# Fitting a minibinder to the loops of azurin

An alanine, just after a proline in a surface loop, lay at the heart of this site on azurin, a small copper protein from Flavobacteriales. A 69-residue minibinder rested its second and third helices against that loop and its surroundings. All structures and binding outcomes here were computed, and none was measured in an experiment.

Target sequence: MKKKIILLALFLITSLNLYTSCNKKDSSHKIDPLSAAASMTKEDIQKSKEEEIANLPENTFIVEGDDAMQFNIHELKAKAGKPITLTLKHVGKASVKDMGHNIVIIKPGTNFNDFANRAAKDVADDYIPKNDPSIVAHTKLLGGGEQDTITFTINEKGTYEYLCTFPAHSATMRGKLIVE

Starting binder: EDLIEKIKKLLGEYKEKVKKKSKKGKIDEQFKFAMGQIVYLMGKKSKSPERMKFIILSLKILLDFIDKQ

Co-folded model of the target and the binder:
Amino acid sequence: MKKKIILLALFLITSLNLYTSCNKKDSSHKIDPLSAAASMTKEDIQKSKEEEIANLPENTFIVEGDDAMQFNIHELKAKAGKPITLTLKHVGKASVKDMGHNIVIIKPGTNFNDFANRAAKDVADDYIPKNDPSIVAHTKLLGGGEQDTITFTINEKGTYEYLCTFPAHSATMRGKLIVE
Amino acid sequence: EDLIEKIKKLLGEYKEKVKKKSKKGKIDEQFKFAMGQIVYLMGKKSKSPERMKFIILSLKILLDFIDKQ
């Protein structure tokens, strides 16, 4: 293990008990393994996400929605005529009733505000109006820790908008799906 | 602290910021509609302290986004 390999520096107890700055005069090394591990974990998580995104197949996307009413991605680029695989992950902890997220993709030329406002009132259908011809595809409404994957094909090139339709969320949770 | 009173205060702040940004023509229309949608949620299901805390959170998030407009 890495910690055992550097034991001369880390035979100091690597426990939650010790929070120590580097000493100029002290012959012992006091390292807080939880602080070091937490720091490495943050950088490792970010690098892992970047590698996952870079390695996705063509027309494959992962979008996150959080408890701060944010999508992490506001622009997607897809090839026309090929299947699109889109996954929404709710990376927050809040319930679907309090901080529900979906992705709804609408056709070019749709009045965004009119659609978003109609959808936000549609409590019975989880804020997805039934039989609305503006809708290209949509995920389920998700609570924290949930995810949903949809597969659909768009043949006509253009800019499609996407949004979360949970009440108030379309103000901050929106983006563009550019089909080229 | 009284959660209803905090919501009323935040709604007042929200209304004033929307008004200011509207005078400058620099506000996305969904921020105007978001207030009405939050009031609608509060009227239907706002009795729970947990729901009121999430309404407060949502208002604070929206206020921060308006400041960035």

That alanine was the target's A168. Each mutant of the binder was made from, and compared with, the parent, meaning the best design up to that point.

## The central loop and its flanks

The first mutant combined A to V at position 34, Q to T at position 37, L to M at position 41 and R to Y at position 51; predicted binding was greatly diminished. In the parent, binder A34 and L41 lay against target A168 and P167, while binder Q37 hydrogen-bonded to target N117 and the A168 backbone. Binder R51 formed a salt bridge with target D98. The mutant could not be placed reliably. Threonine's shorter reach and tyrosine's lack of charge were both plausible causes.

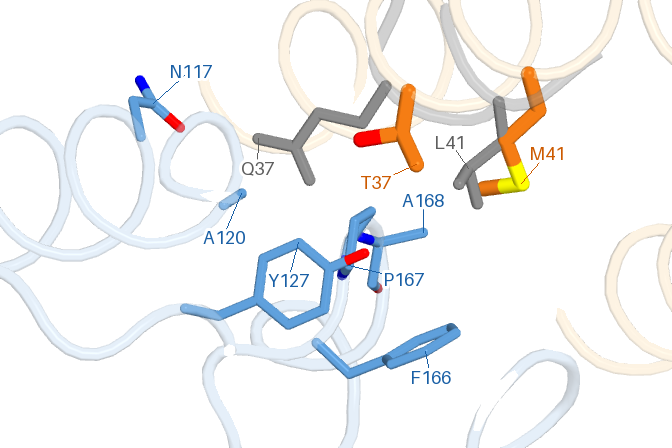
Q to T at position 37 and L to M at position 41, overlaid on the parent's pose near target N117, P167 and A168, with old side chains gray, new ones orange and target residues blue. Dashes in these pictures mark polar contacts in a single prediction; the text counts only contacts that most of the models share.

Once I to R at position 38 and F to Y at position 65 were adopted, the binder was predicted to bind far more loosely. The isoleucine had covered target A168, whereas the arginine lay against P167. The tyrosine kept the phenylalanine's contacts with target Q70 and T172. A charge on the nonpolar loop was the likelier problem, although the added hydroxyl could not be cleared.

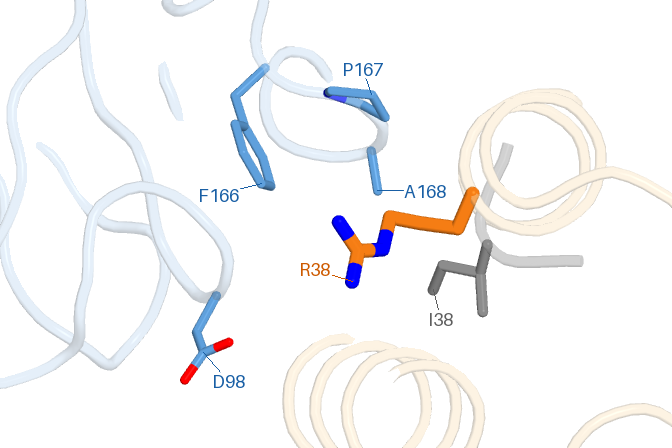
I to R at position 38, with target D98, F166, P167 and A168.

Giving the binder D to N at position 28 and I to D at position 61 resulted in a large predicted loss of binding. Binder D28 had paired with target R174, and binder I61 had rested on target A68 and M69. No trustworthy pose emerged. One substitution removed a salt bridge's negative charge and the other brought a charge to a greasy patch, so either might have been costly.

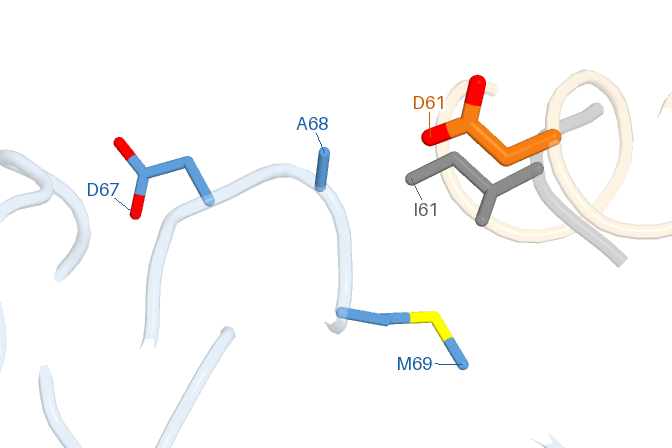
I to D at position 61, overlaid on the parent's pose beside target D67, A68 and M69.

With A to P at position 34 and I to V at position 61, the modelled binder held the target much less firmly. The proline only grazed target A168 and A171, and the valine kept M69 but lost A68. Binder Q30 also lost its hydrogen bonds to target N117 and S170, though binder F54 gained contact with target M99. Proline lacks the backbone hydrogen a helix needs, so it may have distorted the second helix.

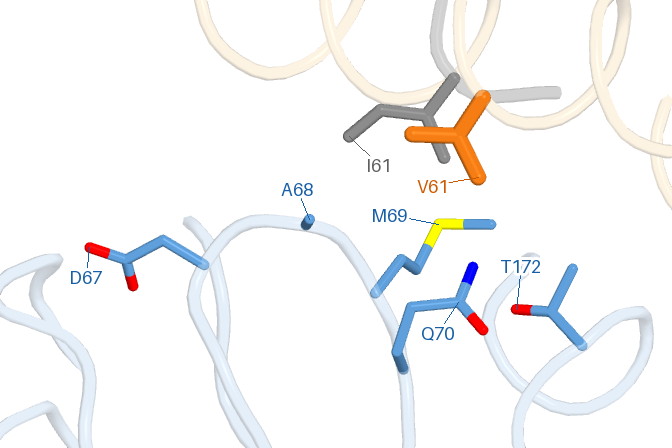
I to V at position 61, with target A68, M69, Q70 and T172.

## Along the binder's contacting helices

The next mutant carried F to I at position 54 and F to L at position 65; predicted binding fell sharply. The parent's F54 had leaned on target A94 and D98, and its F65 on target Q70 and T172. Both rings gave way to smaller aliphatic groups, but without a dependable model of the complex, the loss could not be traced to either.

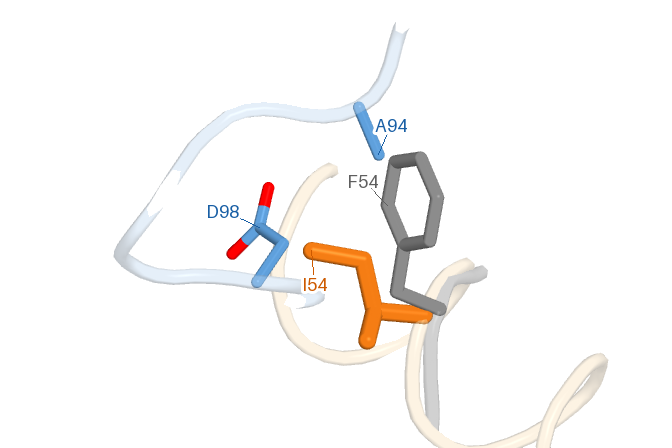
F to I at position 54, overlaid on the parent's pose near target A94 and D98.

Once it took on Q to Y at position 30, Q to N at position 37, L to N at position 41 and F to L at position 65, the binder was expected to bind far more loosely. Its placement became uncertain. Binder Q30 had fitted among target F112, N113, S170 and A171, where a ring might have been crowded. The asparagines shortened the side chain that had reached target N117 and made the one covering P167 polar.

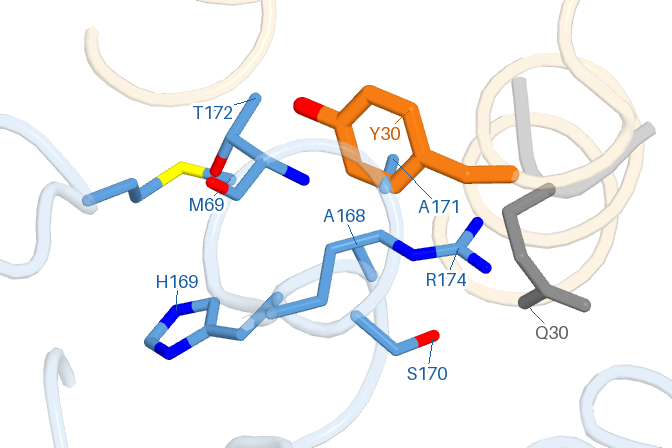
Q to Y at position 30, overlaid on the parent's pose near target S170, A171 and R174.

Introducing F to S at position 33 and I to L at position 61 produced essentially no change in predicted binding, and the parent was retained. The serine traded the ring's packing on target N113 and N117 for a hydrogen bond to N113. The leucine, unlike valine earlier, still covered both target A68 and M69. Elsewhere, binder Y40 gained contact with target K121, and binder Q30 lost its bond to target N117. The ring at position 33 appeared dispensable.

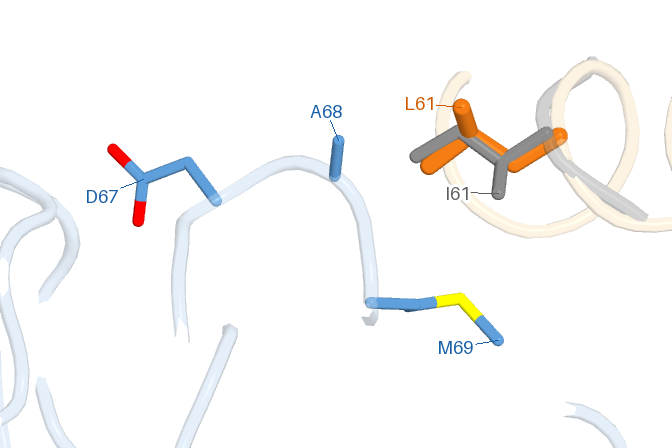
I to L at position 61, with target D67, A68 and M69.

With Q to M at position 30 and L to V at position 62, the binder's predicted hold was much weaker. Methionine kept roughly the glutamine's bulk without its ability to bond to target N117 and S170. Valine shortened the side chain that had met target M69. No convincing pose was available to separate these effects.

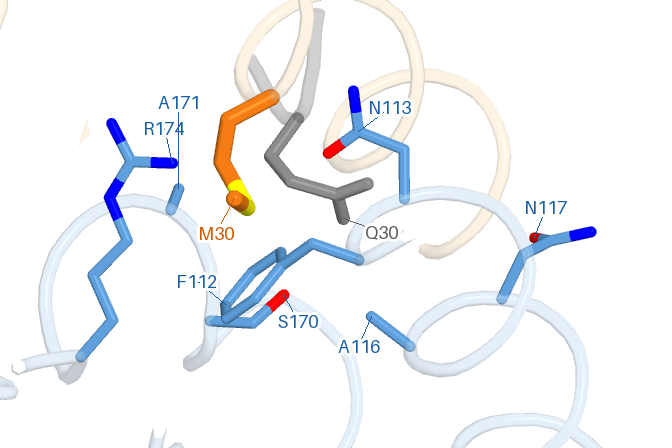
Q to M at position 30, overlaid on the parent's pose near target N113, N117 and S170.

## The target's helical rim

Another mutant combined Q to S at position 30, F to T at position 33, L to M at position 41 and E to R at position 50; predicted binding was enhanced, and this became the parent. The serine touched only target A171, the threonine kept N113, and the methionine still covered P167. Binder E50 had made no lasting contact, but R50 formed a salt bridge with target D98. Binder Q37 gained a hydrogen bond to the target A116 backbone, and binder Y40 met target K121. Charge complementarity and a closer fit of the smaller side chains may both have helped, but no substitution was tested alone.

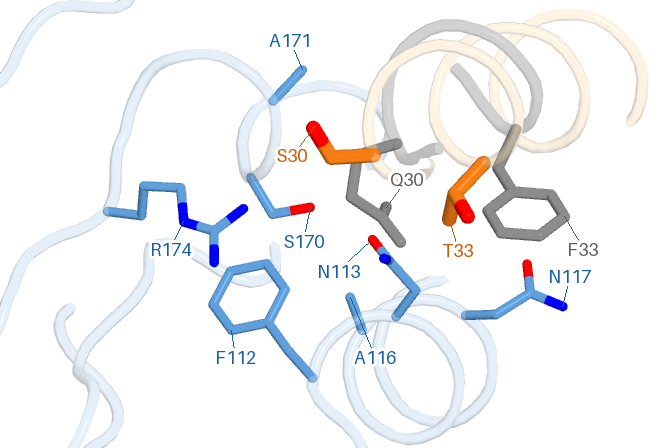
Q to S at position 30 and F to T at position 33, with target N113, N117, S170 and A171.

Once E to M at position 29 and Y to H at position 40 were added to this new parent, the binder was predicted to bind far more loosely. Position 29 only brushed target N113, before and after. The histidine lost the tyrosine's contact with target K121, the pose shifted, and binder T33 left target N113. The larger ring may have steadied this edge by lying along the lysine's hydrocarbon stem.

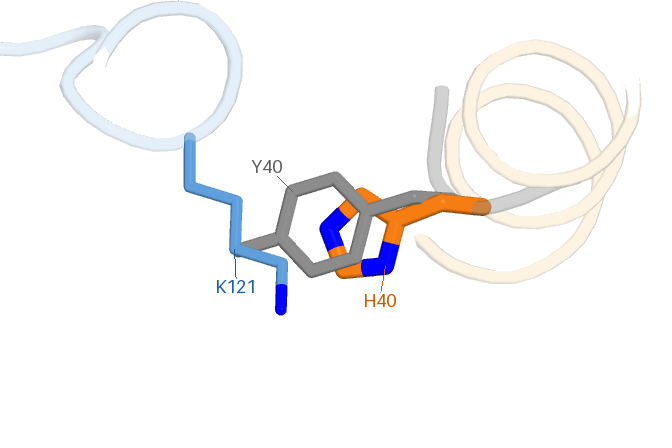
Y to H at position 40, with target K121.

Making E to R at position 29, S to N at position 30, Q to I at position 37 and R to Y at position 51 brought a large predicted loss of binding, with no reliable pose. In this parent, binder E29 and R51 made only glancing contact, and binder S30 touched target A171. Binder Q37 bonded to the backbones of target A116 and A168, which an isoleucine side chain could not do. That made it the leading suspect, though it never changed alone.

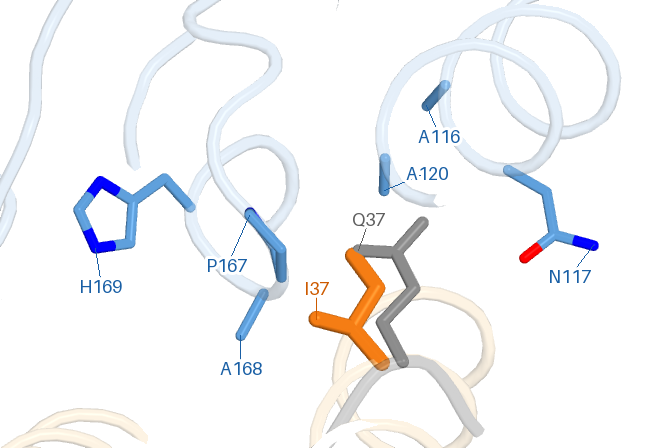
Q to I at position 37, overlaid on the parent's pose near target A116, N117 and A168.

## The third helix and the target's aspartate

With K to E at position 19 and F to V at position 54, the modelled binder held the target more firmly, and both substitutions passed into the next parent. Position 19, on the first helix, had no stable target contact in either form. The valine kept target D98 and gave up A94. Binder L57 now reached target M99 and binder F31 met target T172, while binder S30 left target A171. A smaller side chain may have let the helix settle, though an indirect effect of the charge reversal remained possible. The earlier isoleucine mutant did not contradict this, since it had also lost F65.

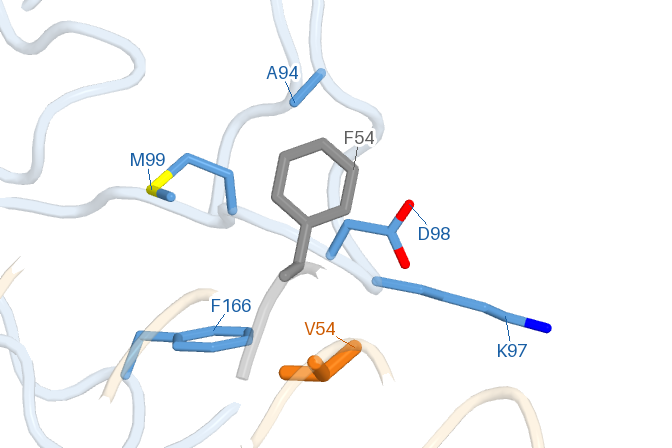
F to V at position 54, with target A94, D98 and M99.

The following mutant carried V to R at position 54 and L to T at position 62; predicted binding was greatly diminished. The arginine kept target D98, added F166 and hydrogen-bonded to the K97 backbone, and binder S30 regained target A171. The threonine, however, scarcely reached target M69. Losing the leucine's nonpolar cover may have outweighed the gains, or the arginine may have sat poorly near binder R50.

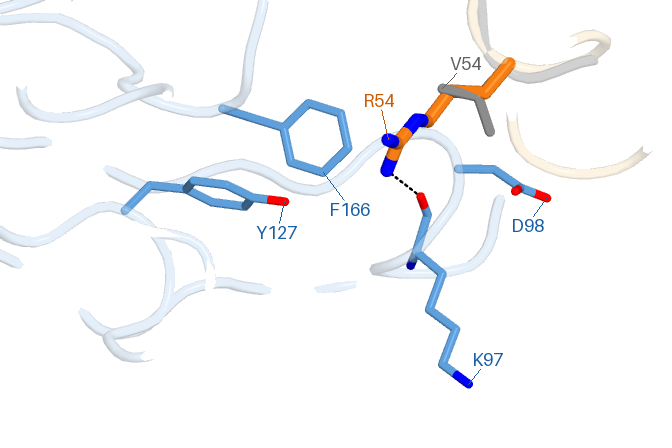
V to R at position 54, with target K97, D98 and F166.

Once E to D at position 29 and S to I at position 58 were adopted, the binder was expected to bind much more loosely, and no credible pose was found. Binder E29 had skimmed target N113, and binder S58 had skimmed target M69 and A168. Such light contacts explained little, although a branched isoleucine might have lacked room between those loops.

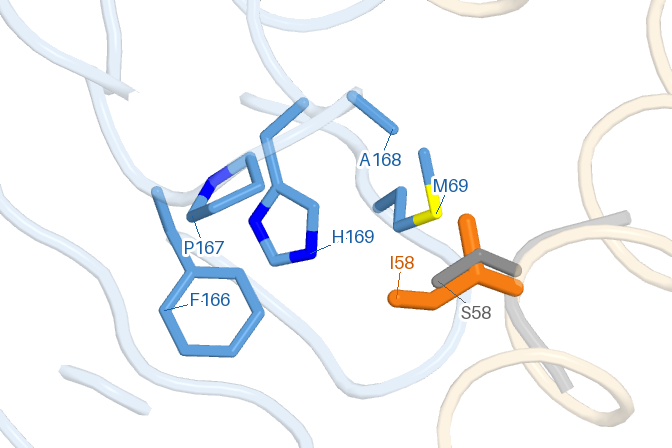
S to I at position 58, overlaid on the parent's pose near target M69, F166 and A168.

Combining T to N at position 33, R to H at position 50, L to V at position 62 and F to S at position 65 caused a large predicted loss of binding. The asparagine added a hydrogen bond to target N113 and contact with N117, but the histidine reduced the salt bridge with target D98 to a hydrogen bond. The valine largely withdrew from target M69, as did the serine from Q70 and T172. Binder Q37 also lost its bond to the target A116 backbone. Together, these losses probably outweighed the new contacts.

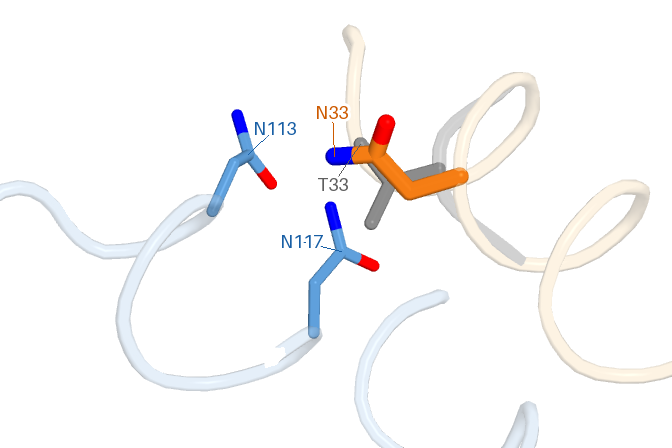
T to N at position 33, with target N113 and N117.

## What the target wanted

The best design carried E19, S30, T33, M41, R50 and V54. It was predicted to bind far better than the starting binder, with a confidently modelled interface.

Final binder: EDLIEKIKKLLGEYKEKVEKKSKKGKIDESFKTAMGQIVYMMGKKSKSPRRMKVIILSLKILLDFIDKQ

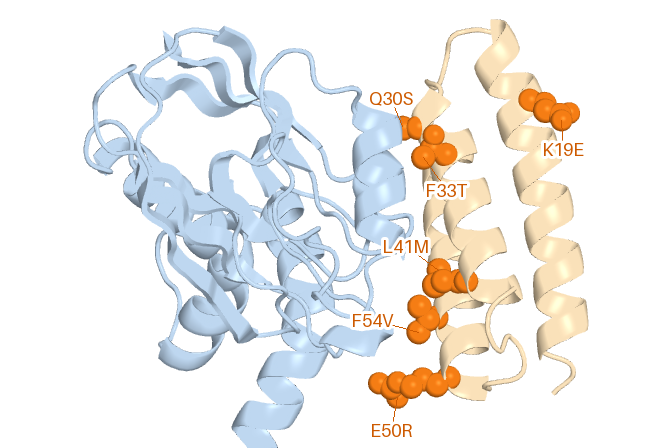
The final complex, with the target pale blue, the binder pale orange and side chains that differ from the start as orange spheres.

Substitutions always came in groups, so the lessons for single positions were inferences. The predictions favored a nonpolar core: binder A34 and I38 on target A168, and methionine or leucine at position 41 on target P167. Binder Q37 supplied an amide long enough to bond to target N117 and the nearby backbone. Along the third helix, they favored L57 on target M99, isoleucine or leucine at position 61 on target A68 and M69, L62 on target M69, and F65 on target Q70 and T172.

Around the rim, they favored opposite charges, with binder D28 facing target R174 and binder R50 facing target D98. Binder F31 covered target A171 and T172, binder Y40 met target K121, and small side chains suited positions 30, 33 and 54. The predictions argued against charges at positions 38 and 61, proline at 34, added bulk at 58, replacing Q37, and shortening L62 or F65.